Tuning a nanobody against a bacterial transcriptional regulator

The starting design is a nanobody of 114 residues, set against a bacterial transcriptional regulator, or possibly one domain of it. Every structure and outcome here comes from computation, and none from experiment.

Target: MDAVLIAKERTSLSEDAFYEIVVWQVPSPVPGSGHRFKYRLALVVRGECVLRYDNERGKGDHRHIGEREEPFAFTTLEALLTAFERDMERMLA

Starting nanobody: QVQLVESGGGLVQAEGSLRLSCLVSGDYFFLKSPGWYRQAPGKQREFVARIPWVRMTQYADSVRGRFTISKDNSKKTLYLQMGSLQPEDTAVYYCRLGSGRVYWGQGTQVTVSS

Predicted starting complex, target first:
């Protein structure tokens, strides 16, 4: 079974802000995560990544909010995207 | 495999309302950047609305304030609520999914009489 691209999107929110989503379904569990979705979700404001959810670098599921980094408890892709959207709304308010 | 089926088009008087639906088959509907496009006779297909993320809607200037895009992830359905319709809104309306490969529906005709 090969890796399958599930989503790849970059969307401008304003002249100063955009978000980017990349999600793969992979044939083996992602190192540190124990599930088969490999992802990077990012909000960039004025050239700086101010919000990121990812599990690509062997640290397991985690998120970066500003300078704070913490583990994230993955359940479903829908829950992941809901959390990212909620954090984006908070960051852009 | 992804398939799209539009419905809800029809004939309506100016200032009227219609609600279009697009039923999506396939997985991960919420990740595929759903949207609506339209094509009037003699014109190229144009962007109407897109909801790449819940609450992160985008609209063409010509429909902003009059049309509302929404989706129901559990029903895998994309909606377009169209209000204050004008004859210039007459077109075939298509739903579109795109996140890599692009998928189009068959279209549903909307006709706005003066």
């Amino acid at each position: 079974m090969d890796a399958v691209l599930i989503a790849k999107e970059r969307t401008s929110l304003s002249e100063d802000a955009f978000y980017e989503i990349v999600v793969w379904q992979v044939p083996s569990p992602v190192p540190g995560s124990g599930h088969r979705f490999k992802y990077r979700l990012a909000l960039v404001v004025r050239g700086e990544c101010v919000l990121r959810y990812d599990n690509e670098r062997g640290k397991g599921d985690h998120r970066h909010i500003g300078e704070r980094e913490e583990p994230f408890a993955f359940t479903t892709l829908e829950a992941l995207l809901t959390a990212f959207e909620r954090d984006m709304e908070r960051m852009l308010a | 495999q992804v398939q799209l089926v539009e419905s809800g088009g029809g004939l309506v008087q100016a200032e009227g309302s219609l609600r279009l639906s697009c039923l999506v088959s396939g997985d991960y509907f919420f990740l595929k950047s759903p949207g609506w496009y339209r094509q009037a006779p003699g014109k190229q297909r144009e962007f109407v609305a897109r909801i790449p993320w819940v609450r992160m809607t985008q609209y063409a200037d010509s429909v902003r304030g009059r049309f509302t895009i929404s989706k129901d992830n559990s029903k895998k359905t994309l909606y377009l609520q169209m209000g204050s319709l004008q004859p210039e809104d007459t077109a075939v309306y298509y739903c579109r999914l795109g996140s890599g490969r692009v998928y189009w529906g068959q279209g549903t005709q909307v006709t706005v009489s003066s």

Residues are numbered sequentially along each chain, not by an antibody scheme. All three binding loops reach a site made of strands and helices. In CDR1, Y28, F30 and L31 cover a largely nonpolar patch around target I6, L77 and L81. In CDR2, W53 lies against target Y19, I21, L81, F84 and E85, M56 meets target L13 and M88, and Q58 hydrogen-bonds to the backbone of target S12. CDR3 reaches the strand carrying target A7 and K8. Each round mutates the nanobody in the best design so far, called the incumbent.

Nanobody L31 rests against target I6, A7 and L81. What happens when L31G removes its side chain?

Prediction: The variant is less likely to bind, by the model, and has no reliable pose. The leucine bridges a strand and a helix, and glycine probably leaves a gap between them.

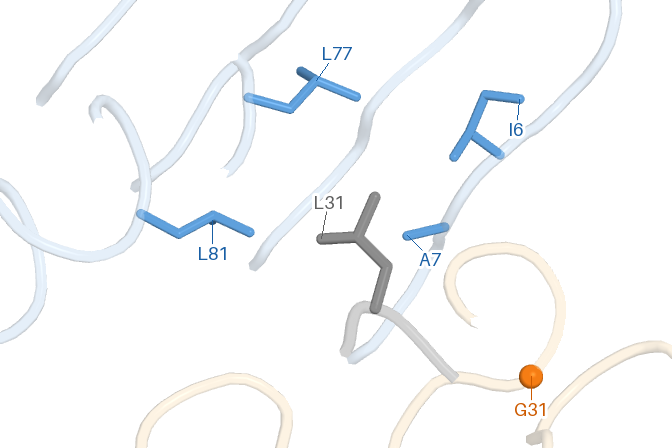
L31G overlaid on the earlier pose near target I6, A7, L77 and L81, with the old side chain gray, the new residue orange and the target blue. Throughout, dashed lines are the polar contacts of just the one model drawn; the discussion ignores those that don't recur across predictions.

Next door, F30 lies on the helix bearing target L77, E78 and L81. How does F30N fare?

Prediction: It is inferior by the score, and its placement is uncertain. A small polar amide is presumably a poor cover for two leucines.

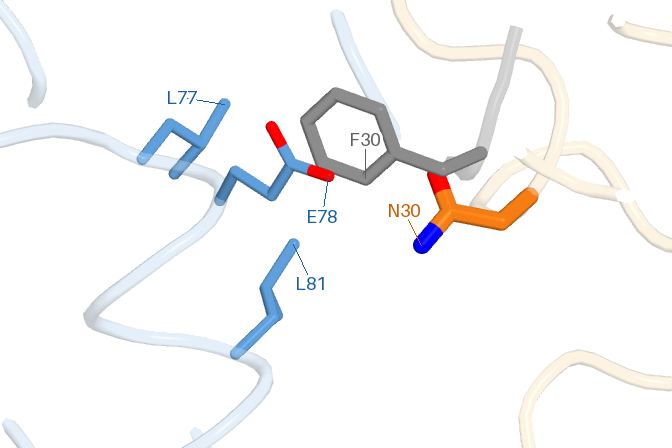
F30N beside target L77, E78 and L81.

What if L31E puts an acid where the leucine meets target I6, A7 and L81?

Prediction: Binding becomes less likely, and the model finds no convincing pose. Burying a carboxylate among nonpolar groups would strip away its water without supplying a partner.

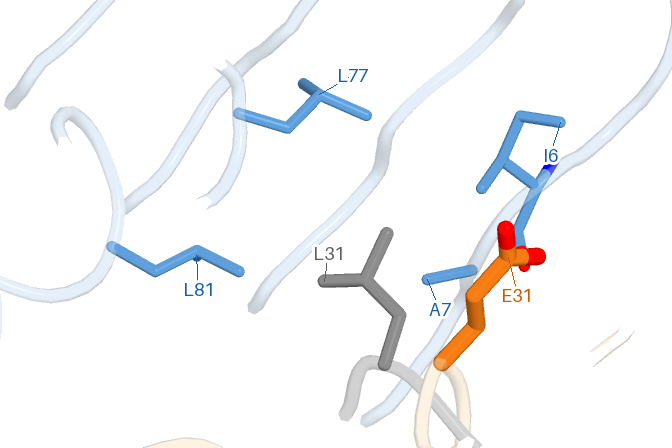
L31E overlaid on the earlier pose near target I6, A7, L77 and L81.

In CDR2, R55 forms a salt bridge with target E89, leans on E85 and hydrogen-bonds to it through the nanobody backbone. What does R55Y do?

Prediction: The score is about level, so the incumbent stays. The tyrosine only grazes E89, while nanobody W53 gains contact with target M88. Either the salt bridge matters little or the new packing offsets its loss.

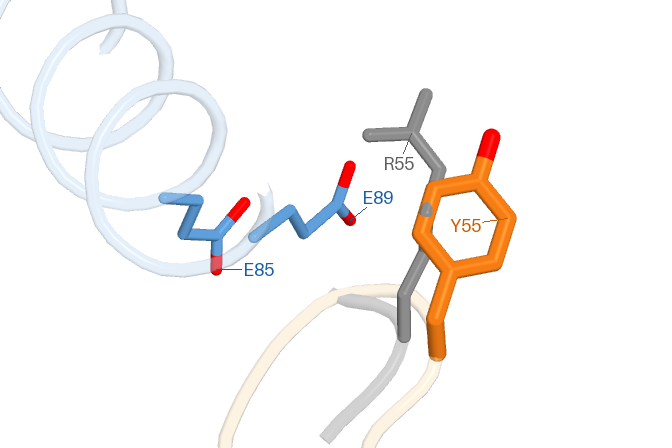
R55Y with target E85 and E89.

L31R offers target I6, A7 and L81 a long, positive side chain in place of leucine. How does it compare?

Prediction: By the model, it is less likely to bind, and no dependable pose emerges. With both charges disfavored, this spot appears to need a nonpolar occupant.

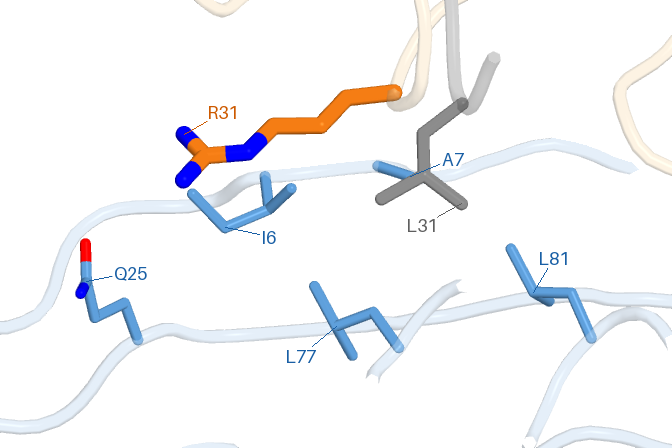
L31R overlaid on the earlier pose near target I6, A7, Q25, L77 and L81.

The ring of nanobody Y28 sits against target I6, F37 and L77. What follows from Y28G?

Prediction: The score marks it as inferior, and the model cannot place it with confidence. Glycine gives up a broad packing surface and may also loosen CDR1.

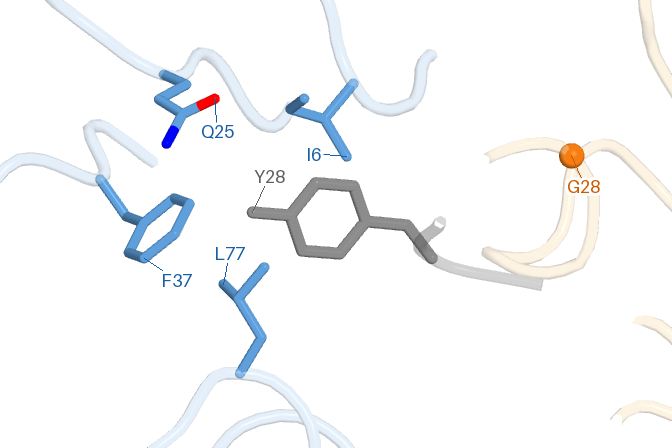
Y28G overlaid on the earlier pose near target I6, Q25, F37 and L77.

L31F trades the leucine against target I6, A7 and L81 for an aromatic ring. Which does the site prefer?

Prediction: Phenylalanine is less likely to bind, by the model, and again the pose is unreliable. Being nonpolar seems insufficient, perhaps because the rigid ring is too large for the space.

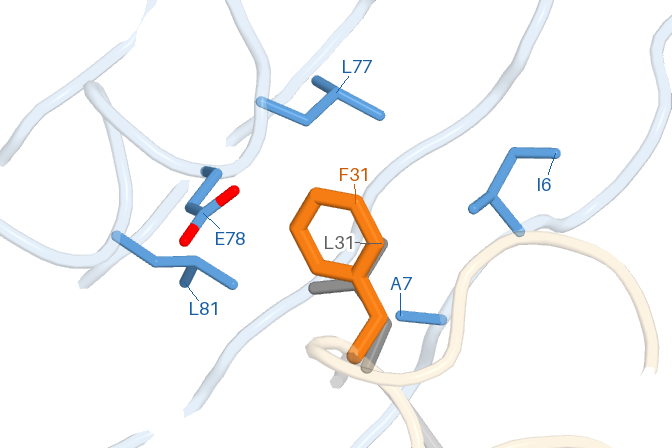
L31F among target I6, A7, L77, E78 and L81.

And what of L31V, which presents a shorter branched side chain to those same I6, A7 and L81?

Prediction: The score hardly moves, and the incumbent keeps its leucine. Valine holds A7 and L81 but loses I6, while nanobody W53 picks up target M88. The variants together suggest a space suited to a medium-sized aliphatic residue.

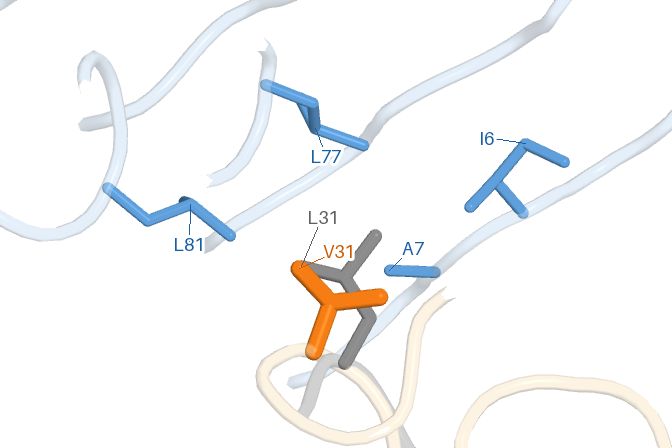
L31V among target I6, A7, L77 and L81.

Nanobody P52 only brushes target E9, T11 and Y19. What does P52H change?

Prediction: Binding is about as likely as before, by the model, so proline stays. Histidine hydrogen-bonds to E9 and packs against T11, but the cost of taking polar groups out of water may cancel that benefit.

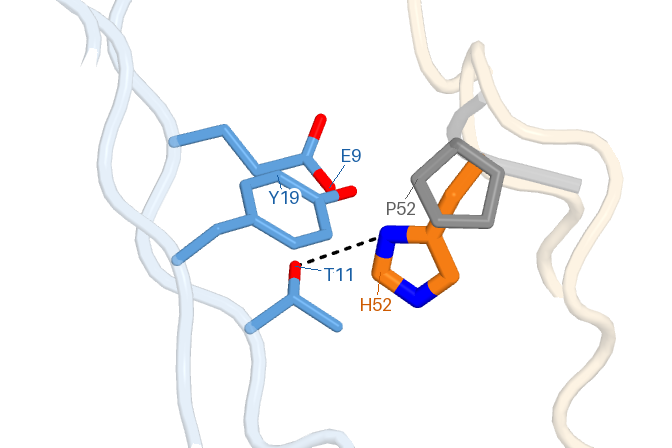
P52H with target E9, T11 and Y19.

Nanobody V54 leans on target E85. V54T keeps its shape while swapping a methyl for a hydroxyl. Does the model notice?

Prediction: The variant is superior by the score and becomes the incumbent. Threonine packs against target Y19 and hydrogen-bonds to it. A small polar residue plausibly suits a spot flanked by a tyrosine and a glutamate.

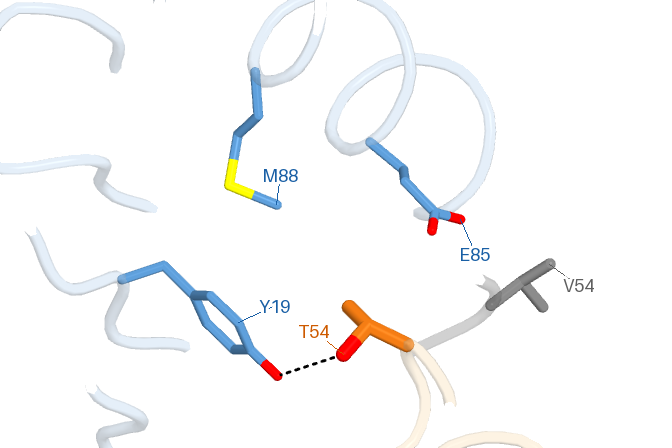
V54T with target Y19, E85 and M88.

With V54T in place, nanobody R55 no longer has a steady contact with the target. What is the effect of R55T?

Prediction: The model finds it less likely to bind. Threonine scarcely reaches target E85, and nanobody S99 gains a hydrogen bond to the backbone of target K8. These contacts do not explain the decline.

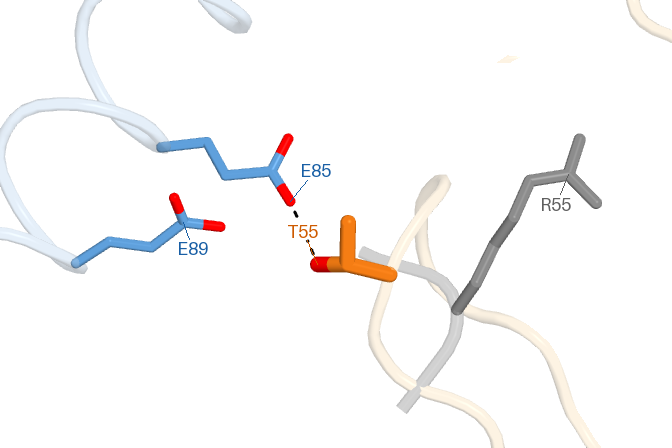
R55T near target E85 and E89.

In CDR3, G100 lightly touches target L5 and K8. How does G100I, which adds a branched side chain, turn out?

Prediction: It is inferior by the score. Yet isoleucine packs against L5 and K8, and hydrogen bonds appear from nanobody W53 to target E9 and from S99 to the K8 backbone. The loop may need a backbone shape that glycine adopts more easily.

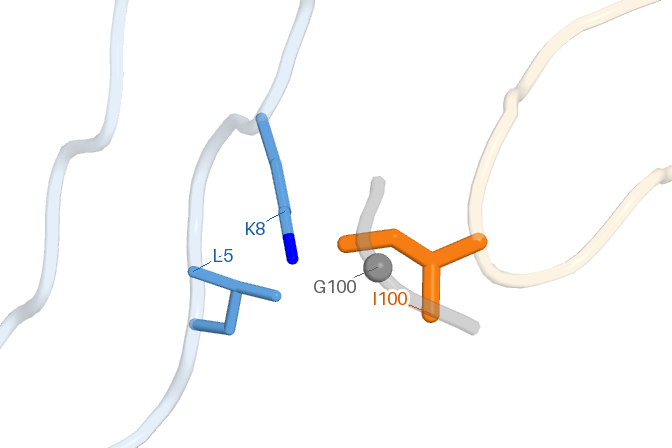
G100I beside target L5 and K8.

In the incumbent, Y28 hydrogen-bonds to target Q25 as well as covering I6, F37 and L77. Where does Y28Q leave the design?

Prediction: It is far less likely to bind, by the model, with no trustworthy pose. Glutamine can form hydrogen bonds, so this result, like Y28G, points to the ring's packing as the important part.

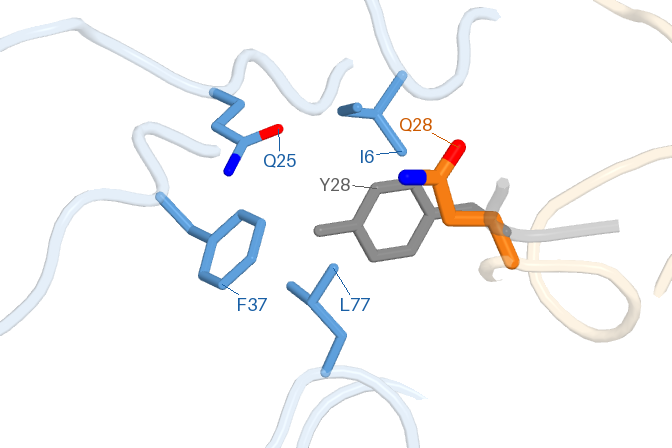
Y28Q with target I6, Q25, F37 and L77.

Nanobody K32 hydrogen-bonds to the backbone of target I6. What comes of K32Y?

Prediction: By the score, the variant is inferior. The bond disappears and tyrosine makes only glancing contact with I6. A slender, flexible lysine probably reaches the strand more readily than a ring does.

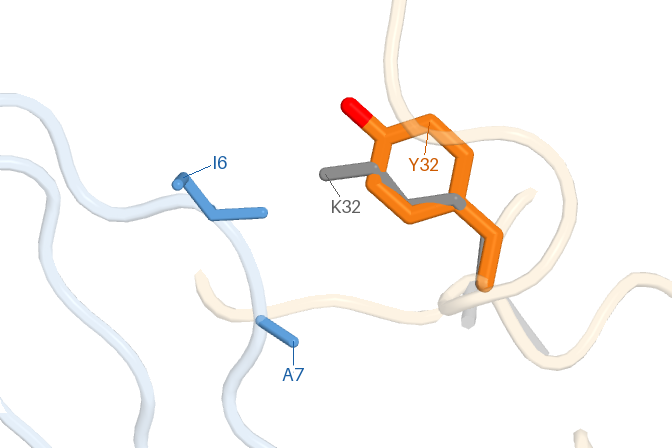
K32Y beside target I6 and A7.

P52 still makes only faint contact with target E9, T11 and Y19. How does P52L compare?

Prediction: This variant is more likely to bind, by the model, and the incumbent now carries P52L/V54T. Leucine packs against T11, although nanobody T54 loses its packing on Y19. Histidine also reached T11 without a gain, on the starting design, so nonpolar filling may be what helps.

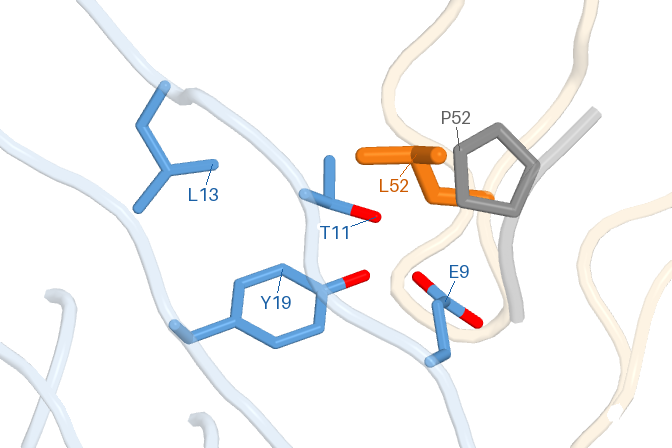
P52L with target E9, T11, L13 and Y19.

Now G100 forms a backbone-to-backbone hydrogen bond with target K8. What does G100I do in this setting?

Prediction: It is far inferior by the score. Isoleucine again packs against L5 and K8, and nanobody Y28 gains a bond to target Q25. However, the backbone bond is gone, as is a salt bridge between nanobody R50 and target E9. The added bulk probably disturbs the fit along the strand.

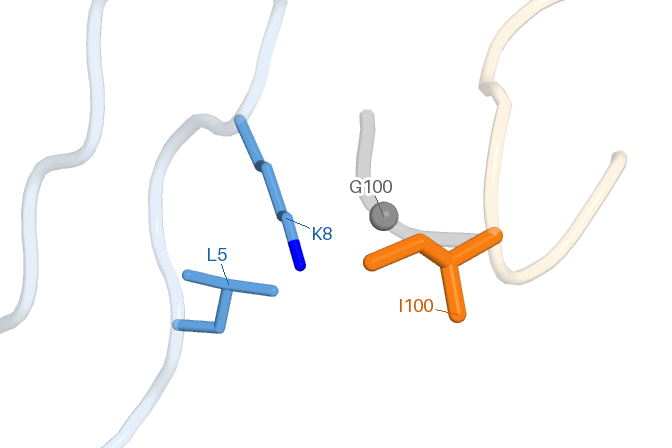
G100I with target L5 and K8.

R55 still has no steady partner on the target. How does R55T behave alongside P52L/V54T?

Prediction: Binding is less likely, by the model. Threonine finds no stable partner either, and nanobody Y28 gains a bond to target Q25. The contacts again leave the outcome unexplained.

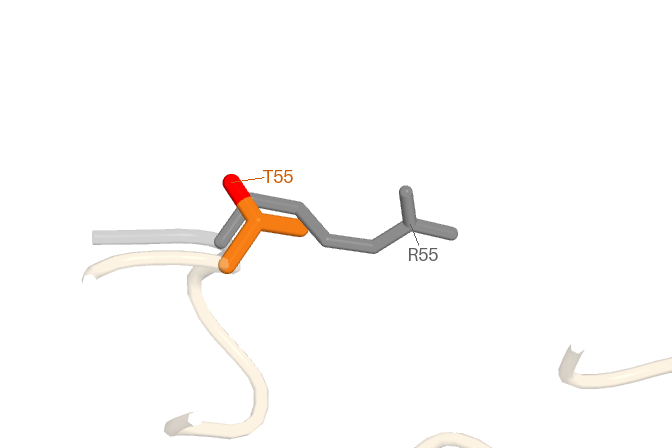
R55T, with no target residue close enough to draw.

Nanobody S99 hydrogen-bonds to the backbone of target I6 and K8. S99N replaces its hydroxyl with a longer amide. What results?

Prediction: The score rates it superior, and S99N joins the incumbent. Asparagine keeps both bonds and packs against target A7, as nanobody K32 now does too. An amide suits exposed strand backbone, and its extra size seems to make the fit closer.

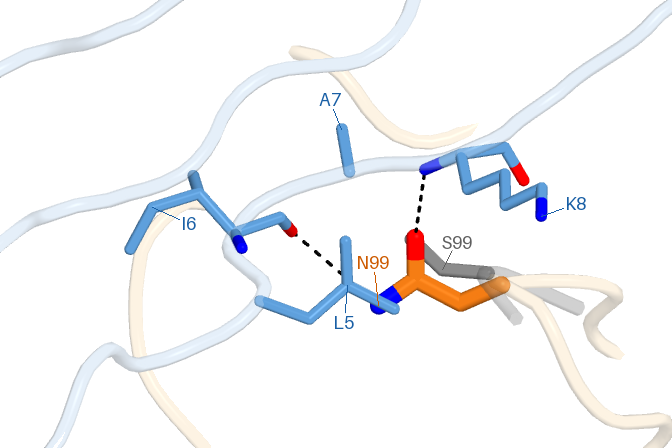
S99N along target L5, I6, A7 and K8.

In the P52L/V54T/S99N incumbent, R55 remains without a lasting target contact. What does R55T bring here?

Prediction: By the model, the variant is far less likely to bind. Threonine makes no steady contact, nanobody K32 loses target A7, and R50 loses both its salt bridge to target E9 and its hydrogen bond to T11. Since tyrosine was tolerated in the starting design, a long side chain here may support CDR2, or threonine's branching may distort it.

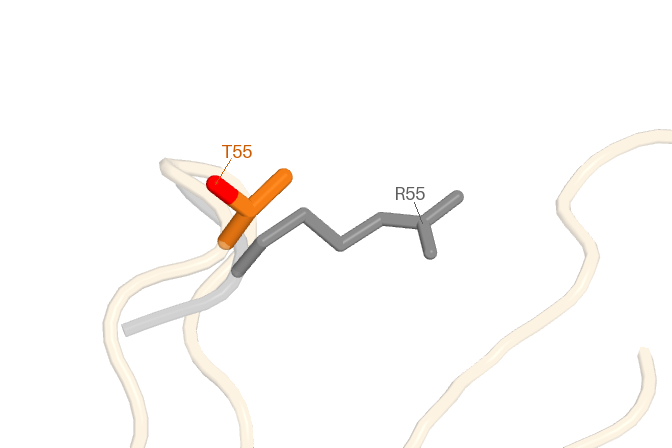
R55T, with no target residue within drawing range.

The best design overall is P52L/V54T/S99N. It is far superior to the start by the score, and its modelled interface is confident.

Final nanobody: QVQLVESGGGLVQAEGSLRLSCLVSGDYFFLKSPGWYRQAPGKQREFVARILWTRMTQYADSVRGRFTISKDNSKKTLYLQMGSLQPEDTAVYYCRLGNGRVYWGQGTQVTVSS

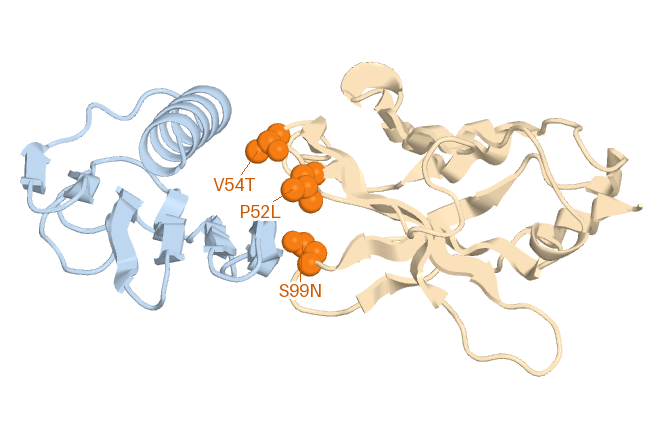
The whole final complex, with the target pale blue, the nanobody pale orange and the side chains that differ from the start as orange spheres.

The predictions favor a binder that covers this target's nonpolar surface and satisfies the backbone of the neighboring strand. Against target I6, A7, L77 and L81, that means aromatic rings at nanobody positions 28 and 30, and leucine or valine at 31. W53, never mutated, spans target Y19, I21, L81, F84, E85 and M88. Beside it, the model prefers leucine at 52, against target T11, and threonine at 54, which ends up against target E85.

Along the strands, the predictions favor K32, N99 and G100 bonding to the backbone of target I6 and K8. Nanobody S33 and R50 engage target E9, and Q58 holds the backbone of target S12. The choices to avoid, by the model, are glycine or amides in place of the CDR1 rings, glycine, charge or a ring at 31, tyrosine at 32 and isoleucine at 100. Threonine at 55 is disfavored too, even when the arginine it replaces has no steady hold on the target.